# Side-chain replacements in a minibinder for sigma-70 region 4

The target was an RNA polymerase sigma-70 region 4 domain-containing protein from Eubacteriaceae.

Target sequence: MTKVDSNYKKTEKALYDYKFLKGYIELRKKDLAELDYQGVSATRLSLAKSDNRKISDPVGDEFESLERIKETWGKEIKIKENVISSIDYAISLLDDGERKIVEMKYKKCIRYKDIASFLGYSERQIIRINKRIIEKVGIVLFGIE

Starting binder sequence: MDDDREEMLELLKEQFPEFSEDILMNFIQYVEDILDDDDEITDEELVAFFREYIREVFYGYNL

Backbone model:
Amino acid sequence: MTKVDSNYKKTEKALYDYKFLKGYIELRKKDLAELDYQGVSATRLSLAKSDNRKISDPVGDEFESLERIKETWGKEIKIKENVISSIDYAISLLDDGERKIVEMKYKKCIRYKDIASFLGYSERQIIRINKRIIEKVGIVLFGIE
Amino acid sequence: MDDDREEMLELLKEQFPEFSEDILMNFIQYVEDILDDDDEITDEELVAFFREYIREVFYGYNL
């Protein structure tokens, strides 16, 4: 509850989620392709297994259940693609140095201390620079408020 | 290297073998960023937090 109070924290979470979201999209697109190719035997194990309670519609509703799964996955992909596109756009507005910091911290999971050492900054300088980056990205993602 | 990171990674690999190390490390860094310097997290809390995180990412990007 508290950690969603600021656009700063939401923006950092989105940047961390980025790699996971891209992986999820690619997995789901693969799952959708498998469903279309084989009908019903697709990747039931990865995601829908633990959360997909059987709808208890055993007969013709198996086709409806399959179509619902496709619709659900399609909607999830689209939502996540929109998030990815928004993040990509926000990052495109950064300069090369800023993008490098974002890559190192949120994609390569490098700690501030090591980023600072690699780039020749103090740790305090990197934290300050990254704060401004997150504020810029946050405006693009979530607006000025 | 940081033994705490390695311990967290091994725990999450045991509990969530379906996820790549790359994803698990990404989550570990996220947790490190949101924890205050004095905060500690137990093994049970870390596992529960990861379950909530993947539930949010899979089903709740509009929660």
């Amino acid at each position: 509850m508290t950690k969603v109070d600021s656009n700063y924290k939401k923006t950092e979470k989105a940047l961390y989620d980025y790699k996971f979201l891209k992986g999820y999209i690619e997995l789901r697109k693969k799952d959708l392709a498998e469903l279309d190719y084989q009908g019903v035997s697709a990747t039931r194990l990865s995601l829908a297994k633990s959360d997909n309670r059987k709808i208890s519609d055993p007969v013709g509703d198996e086709f409806e259940s399959l179509e619902r799964i496709k619709e659900t996955w399609g909607k999830e992909i689209k939502i996540k693609e929109n998030v990815i596109s928004s993040i990509d756009y926000a990052i495109s507005l950064l300069d090369d140095g800023e993008r490098k910091i974002v890559e190192m911290k949120y994609k390569k999971c490098i700690r501030y201390k090591d980023i600072a050492s690699f780039l020749g900054y103090s740790e305090r300088q990197i934290i300050r620079i990254n704060k401004r980056i997150i504020e810029k990205v946050g405006i693009v993602l979530f607006g000025i408020e | 290297m940081d033994d705490d990171r390695e311990e967290m990674l091994e725990l999450l690999k045991e509990q969530f073998p379906e996820f790549s190390e790359d994803i698990l490390m990404n989550f570990i860094q996220y947790v490190e960023d949101i924890l205050d310097d004095d905060d500690e997290i137990t093994d049970e809390e870390l596992v529960a937090f990861f379950r909530e995180y993947i539930r949010e990412v899979f089903y709740g990007y509009n929660l």

Every structure and outcome described here was predicted by computation, and none was measured.

## Mutant 1: I23M + Y53L

In the starting binder, I23 in helix 2 rested against the target's F20. Y53 in helix 3 lay against the target's K13 and D17 and hydrogen-bonded to the latter.

The modelled interface deteriorated, and the starting sequence remained the working design. The mutant could not be placed reliably on the target. Leucine cannot form tyrosine's hydrogen bond, which may have mattered, but the methionine could also have been responsible.

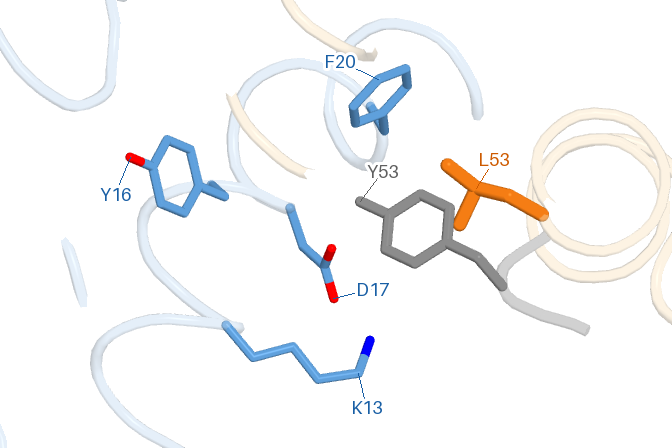
Y53L beside target K13, Y16, D17 and F20, with the old side chain gray, the new one orange and target residues blue. The close-ups each come from a single predicted structure, whose polar contacts are dashed; the discussion ignores those that don't recur across predictions.

## Mutant 2: N26F

The binder's N26, in helix 2, hydrogen-bonded to the backbone of target Y16 and touched C109.

The modelled interface held about level, and the replacement was not kept. Phenylalanine met target Y16, K19, K107 and C109, and the binder shifted: its D37 gained a salt bridge to target R111, while its R5 lost contact with that arginine. Broader packing may have offset the missing hydrogen bond.

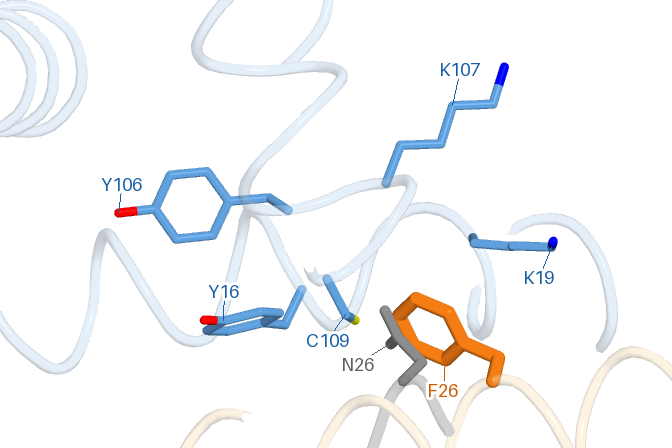
N26F among target Y16, K19, Y106, K107 and C109.

## Mutant 3: R5K + N26Q + Y30W + F58Y

Besides N26, this mutant altered R5 in helix 1, which lay against the like-charged target R111, and Y30 in helix 2, which touched target K13 and Y16. F58 in helix 3 contacted target F20 and Y24, and its backbone hydrogen-bonded to K80.

Although each replacement was chemically conservative, the modelled interface deteriorated and all were discarded. No dependable binding arrangement emerged, and the fault could not be assigned to any one position.

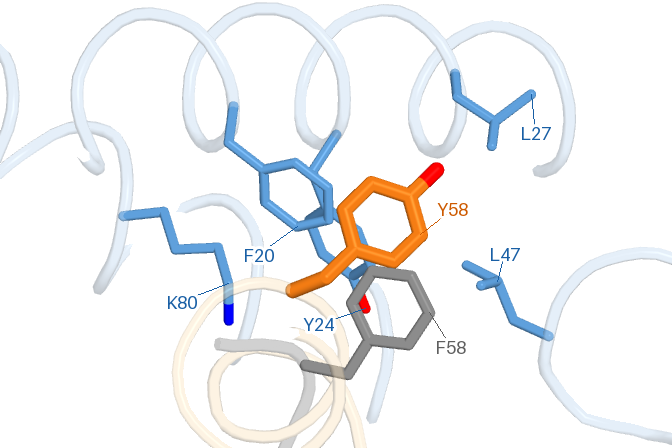
F58Y superimposed on the earlier design's pose, with target F20, Y24, L27, L47 and K80.

## Mutant 4: R5E + Y30V

These replacements reversed the charge of binder R5, next to target R111, and removed the ring that binder Y30 laid against target K13 and Y16.

The result was a poorer modelled interface, so the working design stood. The binder's position became uncertain. Glutamate might have been expected to suit a neighboring arginine, but any benefit was perhaps outweighed by putting a short, branched valine in place of the ring.

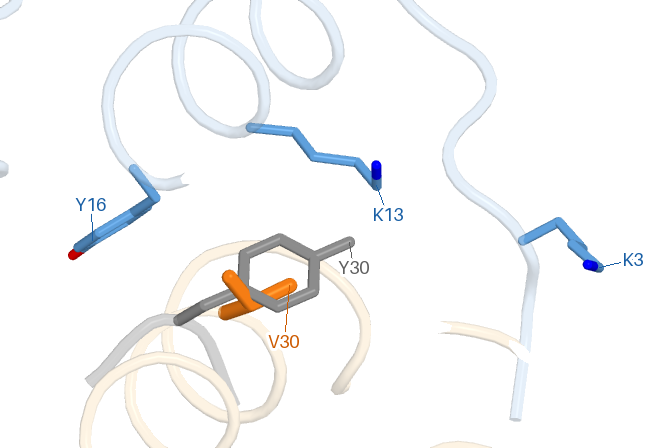
Y30V near target K3, K13 and Y16.

## Mutant 5: Y30D

Here the binder's Y30, the neighbor of target K13 and Y16, was replaced on its own.

Again the modelled interface deteriorated, and the mutant was set aside. It had no well-defined docking position, even though aspartate could in principle pair with K13. Since tryptophan and valine had also appeared in unsuccessful mutants, the site probably favored the particular size and shape of tyrosine.

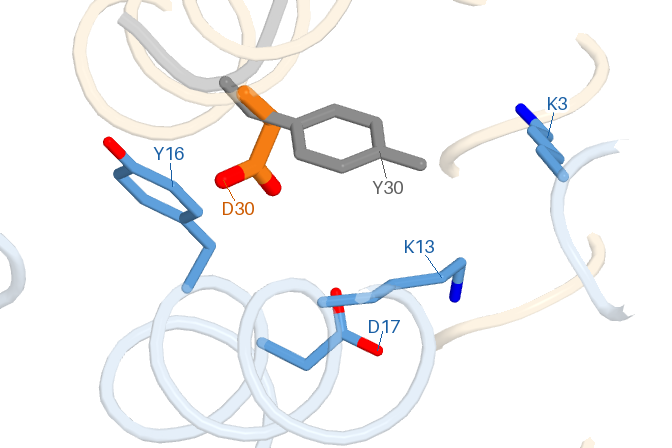
Y30D superimposed on the earlier design's pose, with target K3, K13, Y16 and D17.

## Mutant 6: D22N + V57P

Binder D22, in helix 2, formed a salt bridge with target K19. Binder V57, in helix 3, touched target F20 and made a backbone hydrogen bond to K80.

This pair worsened the modelled interface and was rejected. The prediction gave no trustworthy complex. Asparagine removed the charge needed for the salt bridge, and proline tends to distort helices, so either offered a plausible cause.

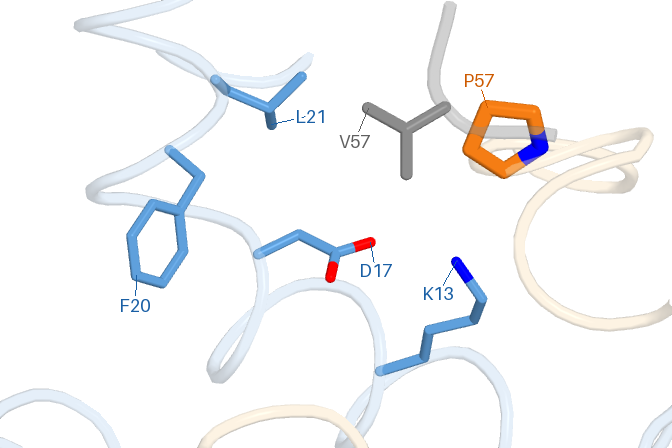
V57P beside target K13, D17, F20 and L21.

## Mutant 7: Q29K

From helix 2, the binder's Q29 contacted target Y16 and C109 and hydrogen-bonded to the backbone of K105 and I110.

With lysine there, the modelled interface deteriorated, leaving the working design unchanged. No convincing placement was found. A long, positively charged side chain was probably unwelcome so close to the target's K105 and R111.

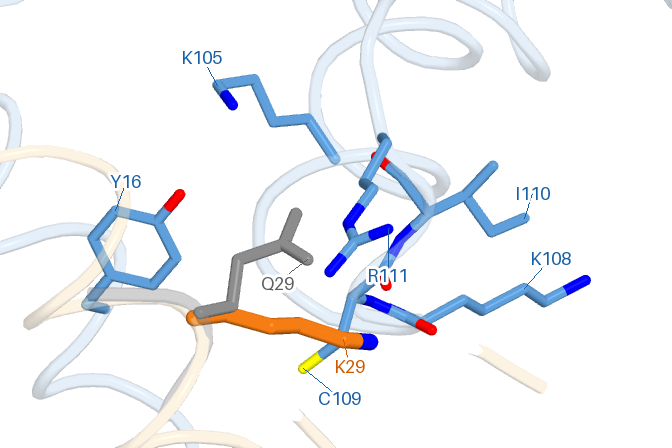
Q29K superimposed on the earlier design's pose, with target Y16, K105, K108, C109, I110 and R111.

## Mutant 8: R5L + Y53H

Binder R5 lay against target R111, while binder Y53 touched target K13 and hydrogen-bonded to D17.

The modelled interface suffered, and neither replacement was retained. The binder's orientation was left unresolved. Histidine is aromatic and polar but shorter than tyrosine, so it may have failed to reach D17. As with Y53L, an accompanying replacement prevented a firm conclusion.

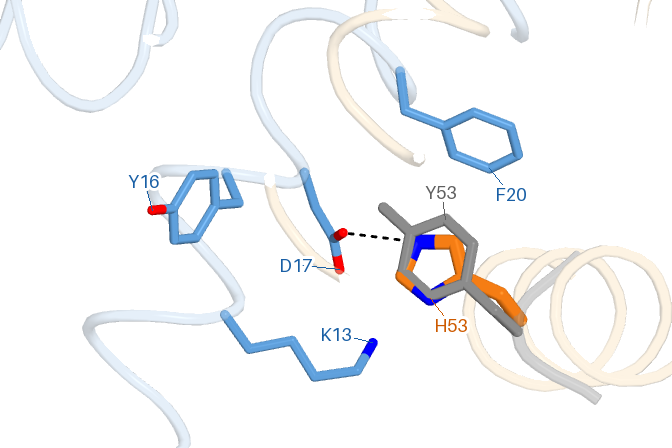
Y53H with target K13, Y16, D17 and F20.

## Mutant 9: E56N

The binder's E56, in helix 3, formed a salt bridge with target K13.

The modelled interface improved, and this mutant became the working design. Asparagine hydrogen-bonded to the same lysine. Binder F50 and Y53 gained contact with target F20, while binder F19 lost it. The shorter, neutral side chain may have let helix 3 settle more closely against that ring.

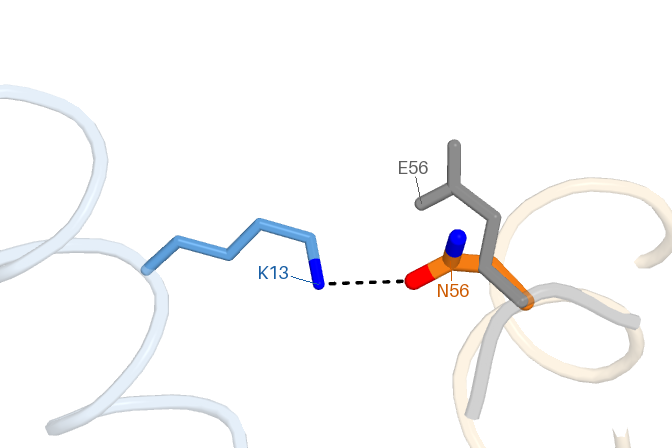
E56N next to target K13.

## Mutant 10: N26Q

In the new working design, binder N26 touched target K19 and C109 and still hydrogen-bonded to the backbone of Y16.

Adding a single methylene group made the modelled interface deteriorate sharply, and N26 was retained. The mutant lacked a credible bound position. Bulk alone was an unlikely explanation, because phenylalanine had been tolerated. More probably, the longer side chain misplaced its polar amide without offering a ring's packing in return.

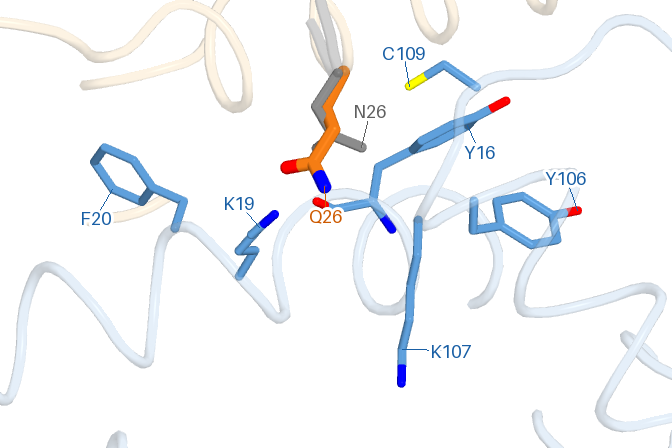
N26Q among target Y16, K19, F20, Y106, K107 and C109.

## Mutant 11: N26T

The same binder asparagine, situated between target Y16, K19 and C109, was next replaced by threonine.

This time the modelled interface improved, and N26T was carried forward. Threonine touched all of those residues as well as target F20, and its hydrogen bond went to K19 instead of the Y16 backbone. A compact side chain bearing both a methyl and a hydroxyl group apparently suited this partly nonpolar site.

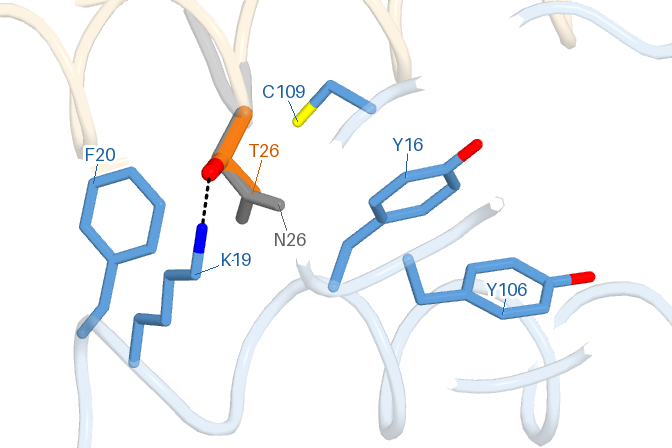
N26T among target Y16, K19, F20, Y106 and C109.

## Mutant 12: M1W + V57A

Binder M1, at the amino terminus, had no persistent contact with the target. Binder V57 now rested against target L21.

A large deterioration of the modelled interface followed, and the pair was dropped. W1 made a backbone hydrogen bond to target R111, and A57 touched F20 instead of L21. Binder T26 and Y53 lost contact with target F20, and N56 lost its bond to K13, although binder F19 regained F20. Shrinking the valine may have unsettled the central packing, but its effect was not isolated.

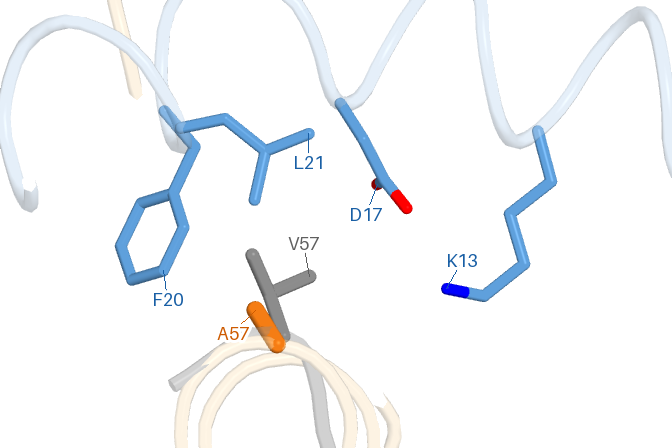
V57A beside target K13, D17, F20 and L21.

## Mutant 13: Q29A + F58Y

Binder Q29 touched target Y16 and C109 and bonded to the backbone of K105 and I110. Binder F58 lay against target Y24, with its backbone bonded to K80.

Together the replacements improved the modelled interface, and both entered the working design. Alanine still touched Y16 and C109 without glutamine's hydrogen bonds, tyrosine preserved phenylalanine's contacts, and binder V57 regained target F20. Neither replacement could be credited alone. However, the glutamine's bonds were evidently dispensable, suggesting that Q29K had suffered from lysine's charge or length.

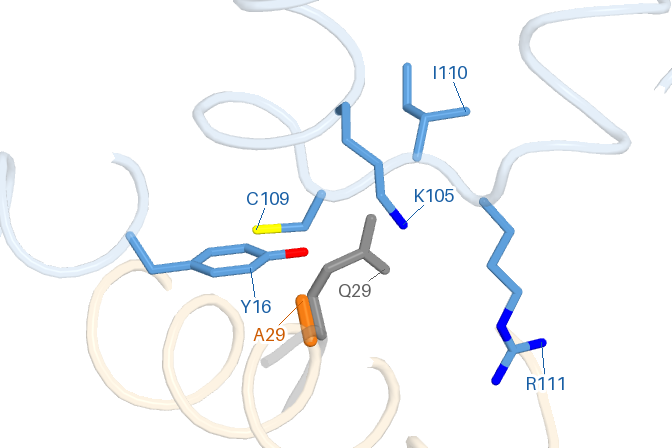
Q29A with target Y16, K105, C109, I110 and R111.

## Mutant 14: D22G

The binder's D22 both lay against target K19 and formed a salt bridge with it.

The modelled interface deteriorated, so aspartate stayed. Glycine only grazed K19, and binder V57 lost contact with target F20. Removal of the charge pair was a likely cause, consistent with the mutant containing D22N, although glycine could also have loosened helix 2.

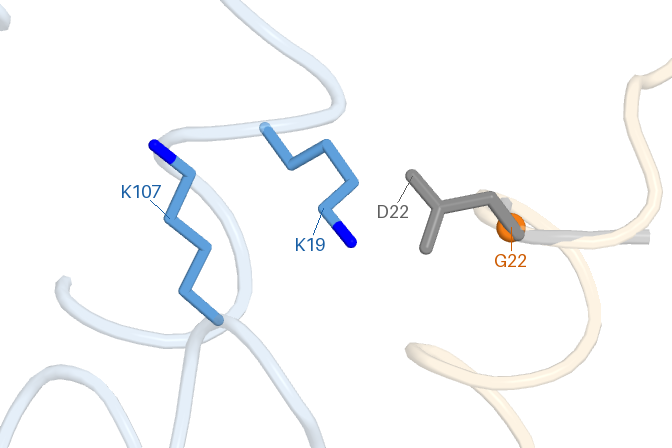
D22G near target K19 and K107.

## Mutant 15: I23L + I34Q

Both positions lay in binder helix 2. I23 contacted target K19 and F20, whereas I34 had no lasting partner on the target.

An improved modelled interface made this mutant the working design. Leucine kept the same neighbors, glutamine brushed target K9, and binder V57 moved from target F20 to D17. These small differences did not clearly explain the gain. Leucine's greater preference for helices, or a polar residue at the edge of the interface, might have helped.

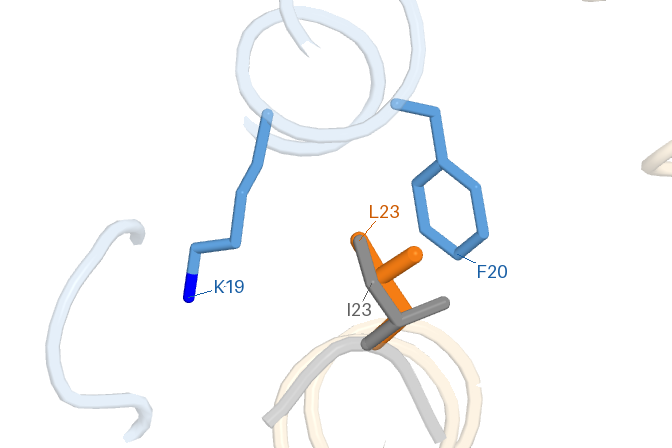
I23L against target K19 and F20.

## Mutant 16: D3K + Y58E

Binder D3, in helix 1, made no regular target contact. Binder Y58 lay against target F20 and Y24 and hydrogen-bonded through its backbone to K80.

The modelled interface was essentially unchanged, and the pair was not adopted. The new lysine found no partner. Glutamate kept the Y24 contact and the backbone bond but lost F20, which binder V57 picked up. Binder L63 lost target V83 and F142. A ring at position 58 thus seemed nonessential, perhaps because the backbone bond did not require one.

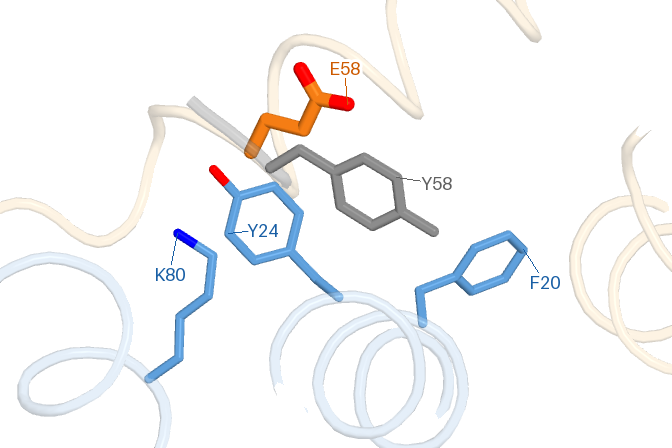
Y58E with target F20, Y24 and K80.

## Mutant 17: D3P + D4E + I54V + N62K

Of these binder residues, only I54 in helix 3 consistently touched the target, at F20. D3 and D4 lay in helix 1, and N62 in the terminal loop.

The modelled interface improved, and all four replacements were kept. Valine made only marginal contact with F20, and the other new residues had no stable partners. Binder D2 gained packing against target R111 and T26 against K19, while N56 lost its bond to K13 and V57 its contact with D17. The contacts offered no clear explanation, though proline can favor the start of a helix.

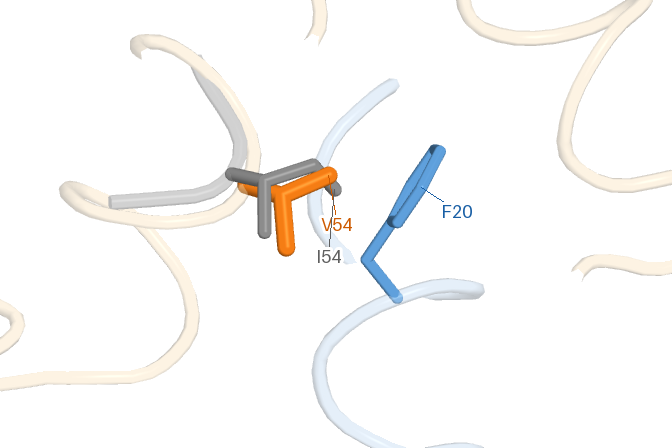
I54V next to target F20.

## Mutant 18: N56E + G60N

By now binder N56 had no consistent target contact. Binder G60, in the terminal loop, made a backbone hydrogen bond to target E76.

Little changed in the modelled interface, and the working design was retained. Neither new residue engaged the target steadily, so the E76 bond disappeared and the original salt bridge to K13 did not return. Both positions appeared peripheral at this stage, although opposing effects could have cancelled.

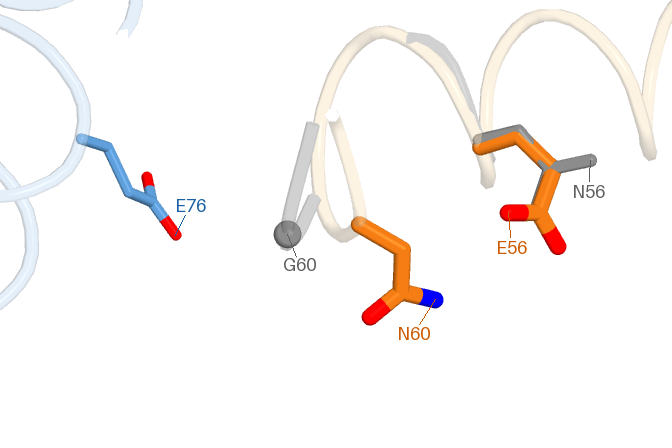
G60N and N56E, shown with target E76.

## The final design and the target's preferences

Mutant 17 was the best design overall. It carried D3P, D4E, I23L, N26T, Q29A, I34Q, I54V, E56N, F58Y and N62K, and its modelled interface was confidently predicted and greatly improved over the start.

Final binder sequence: MDPEREEMLELLKEQFPEFSEDLLMTFIAYVEDQLDDDDEITDEELVAFFREYVRNVYYGYKL

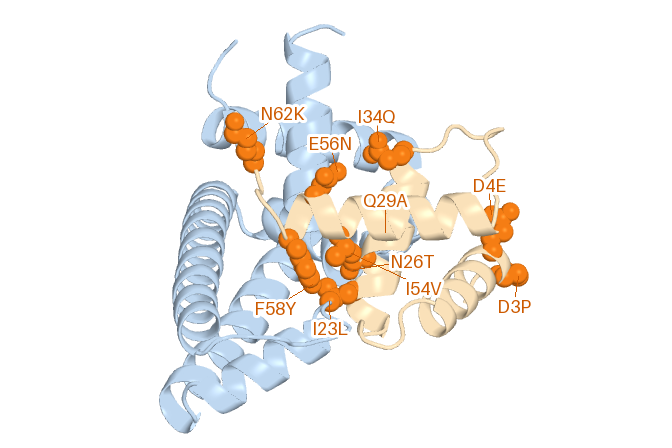
The final complex, with the target pale blue, the binder pale orange and side chains that differ from the start as orange spheres.

The predictions favored a largely hydrophobic center built around the target's Y16 and F20. Binder F19, L23, T26, F50, Y53 and Y58 surrounded F20, while T26, A29, Y30 and D33 met Y16. Small side chains suited the positions facing target C109: threonine at 26 and, in a paired replacement, alanine at 29. Tyrosine was favored at 30 and, less certainly, at 53, where it bonded to target D17. Farther along, binder V57 and Y61 covered target L21, and L63 reached V83, L141 and F142, although those last contacts could be lost at little apparent cost.

Around this center, the models paired acidic binder residues with basic target residues: D22 with K19, D33 with K105, and D2 and E32 with R111. Of these, only D22 was tested, and the results favored keeping it.

The predictions argued against glutamine at binder position 26, lysine at 29, aspartate at 30 and glycine at 22. Replacing R5, Y53 or V57 also accompanied deterioration, though always alongside other replacements. Positions 56, 58 and 60 appeared more tolerant, and a good fit near Y16 and F20 seemed to matter more than preserving every polar bond.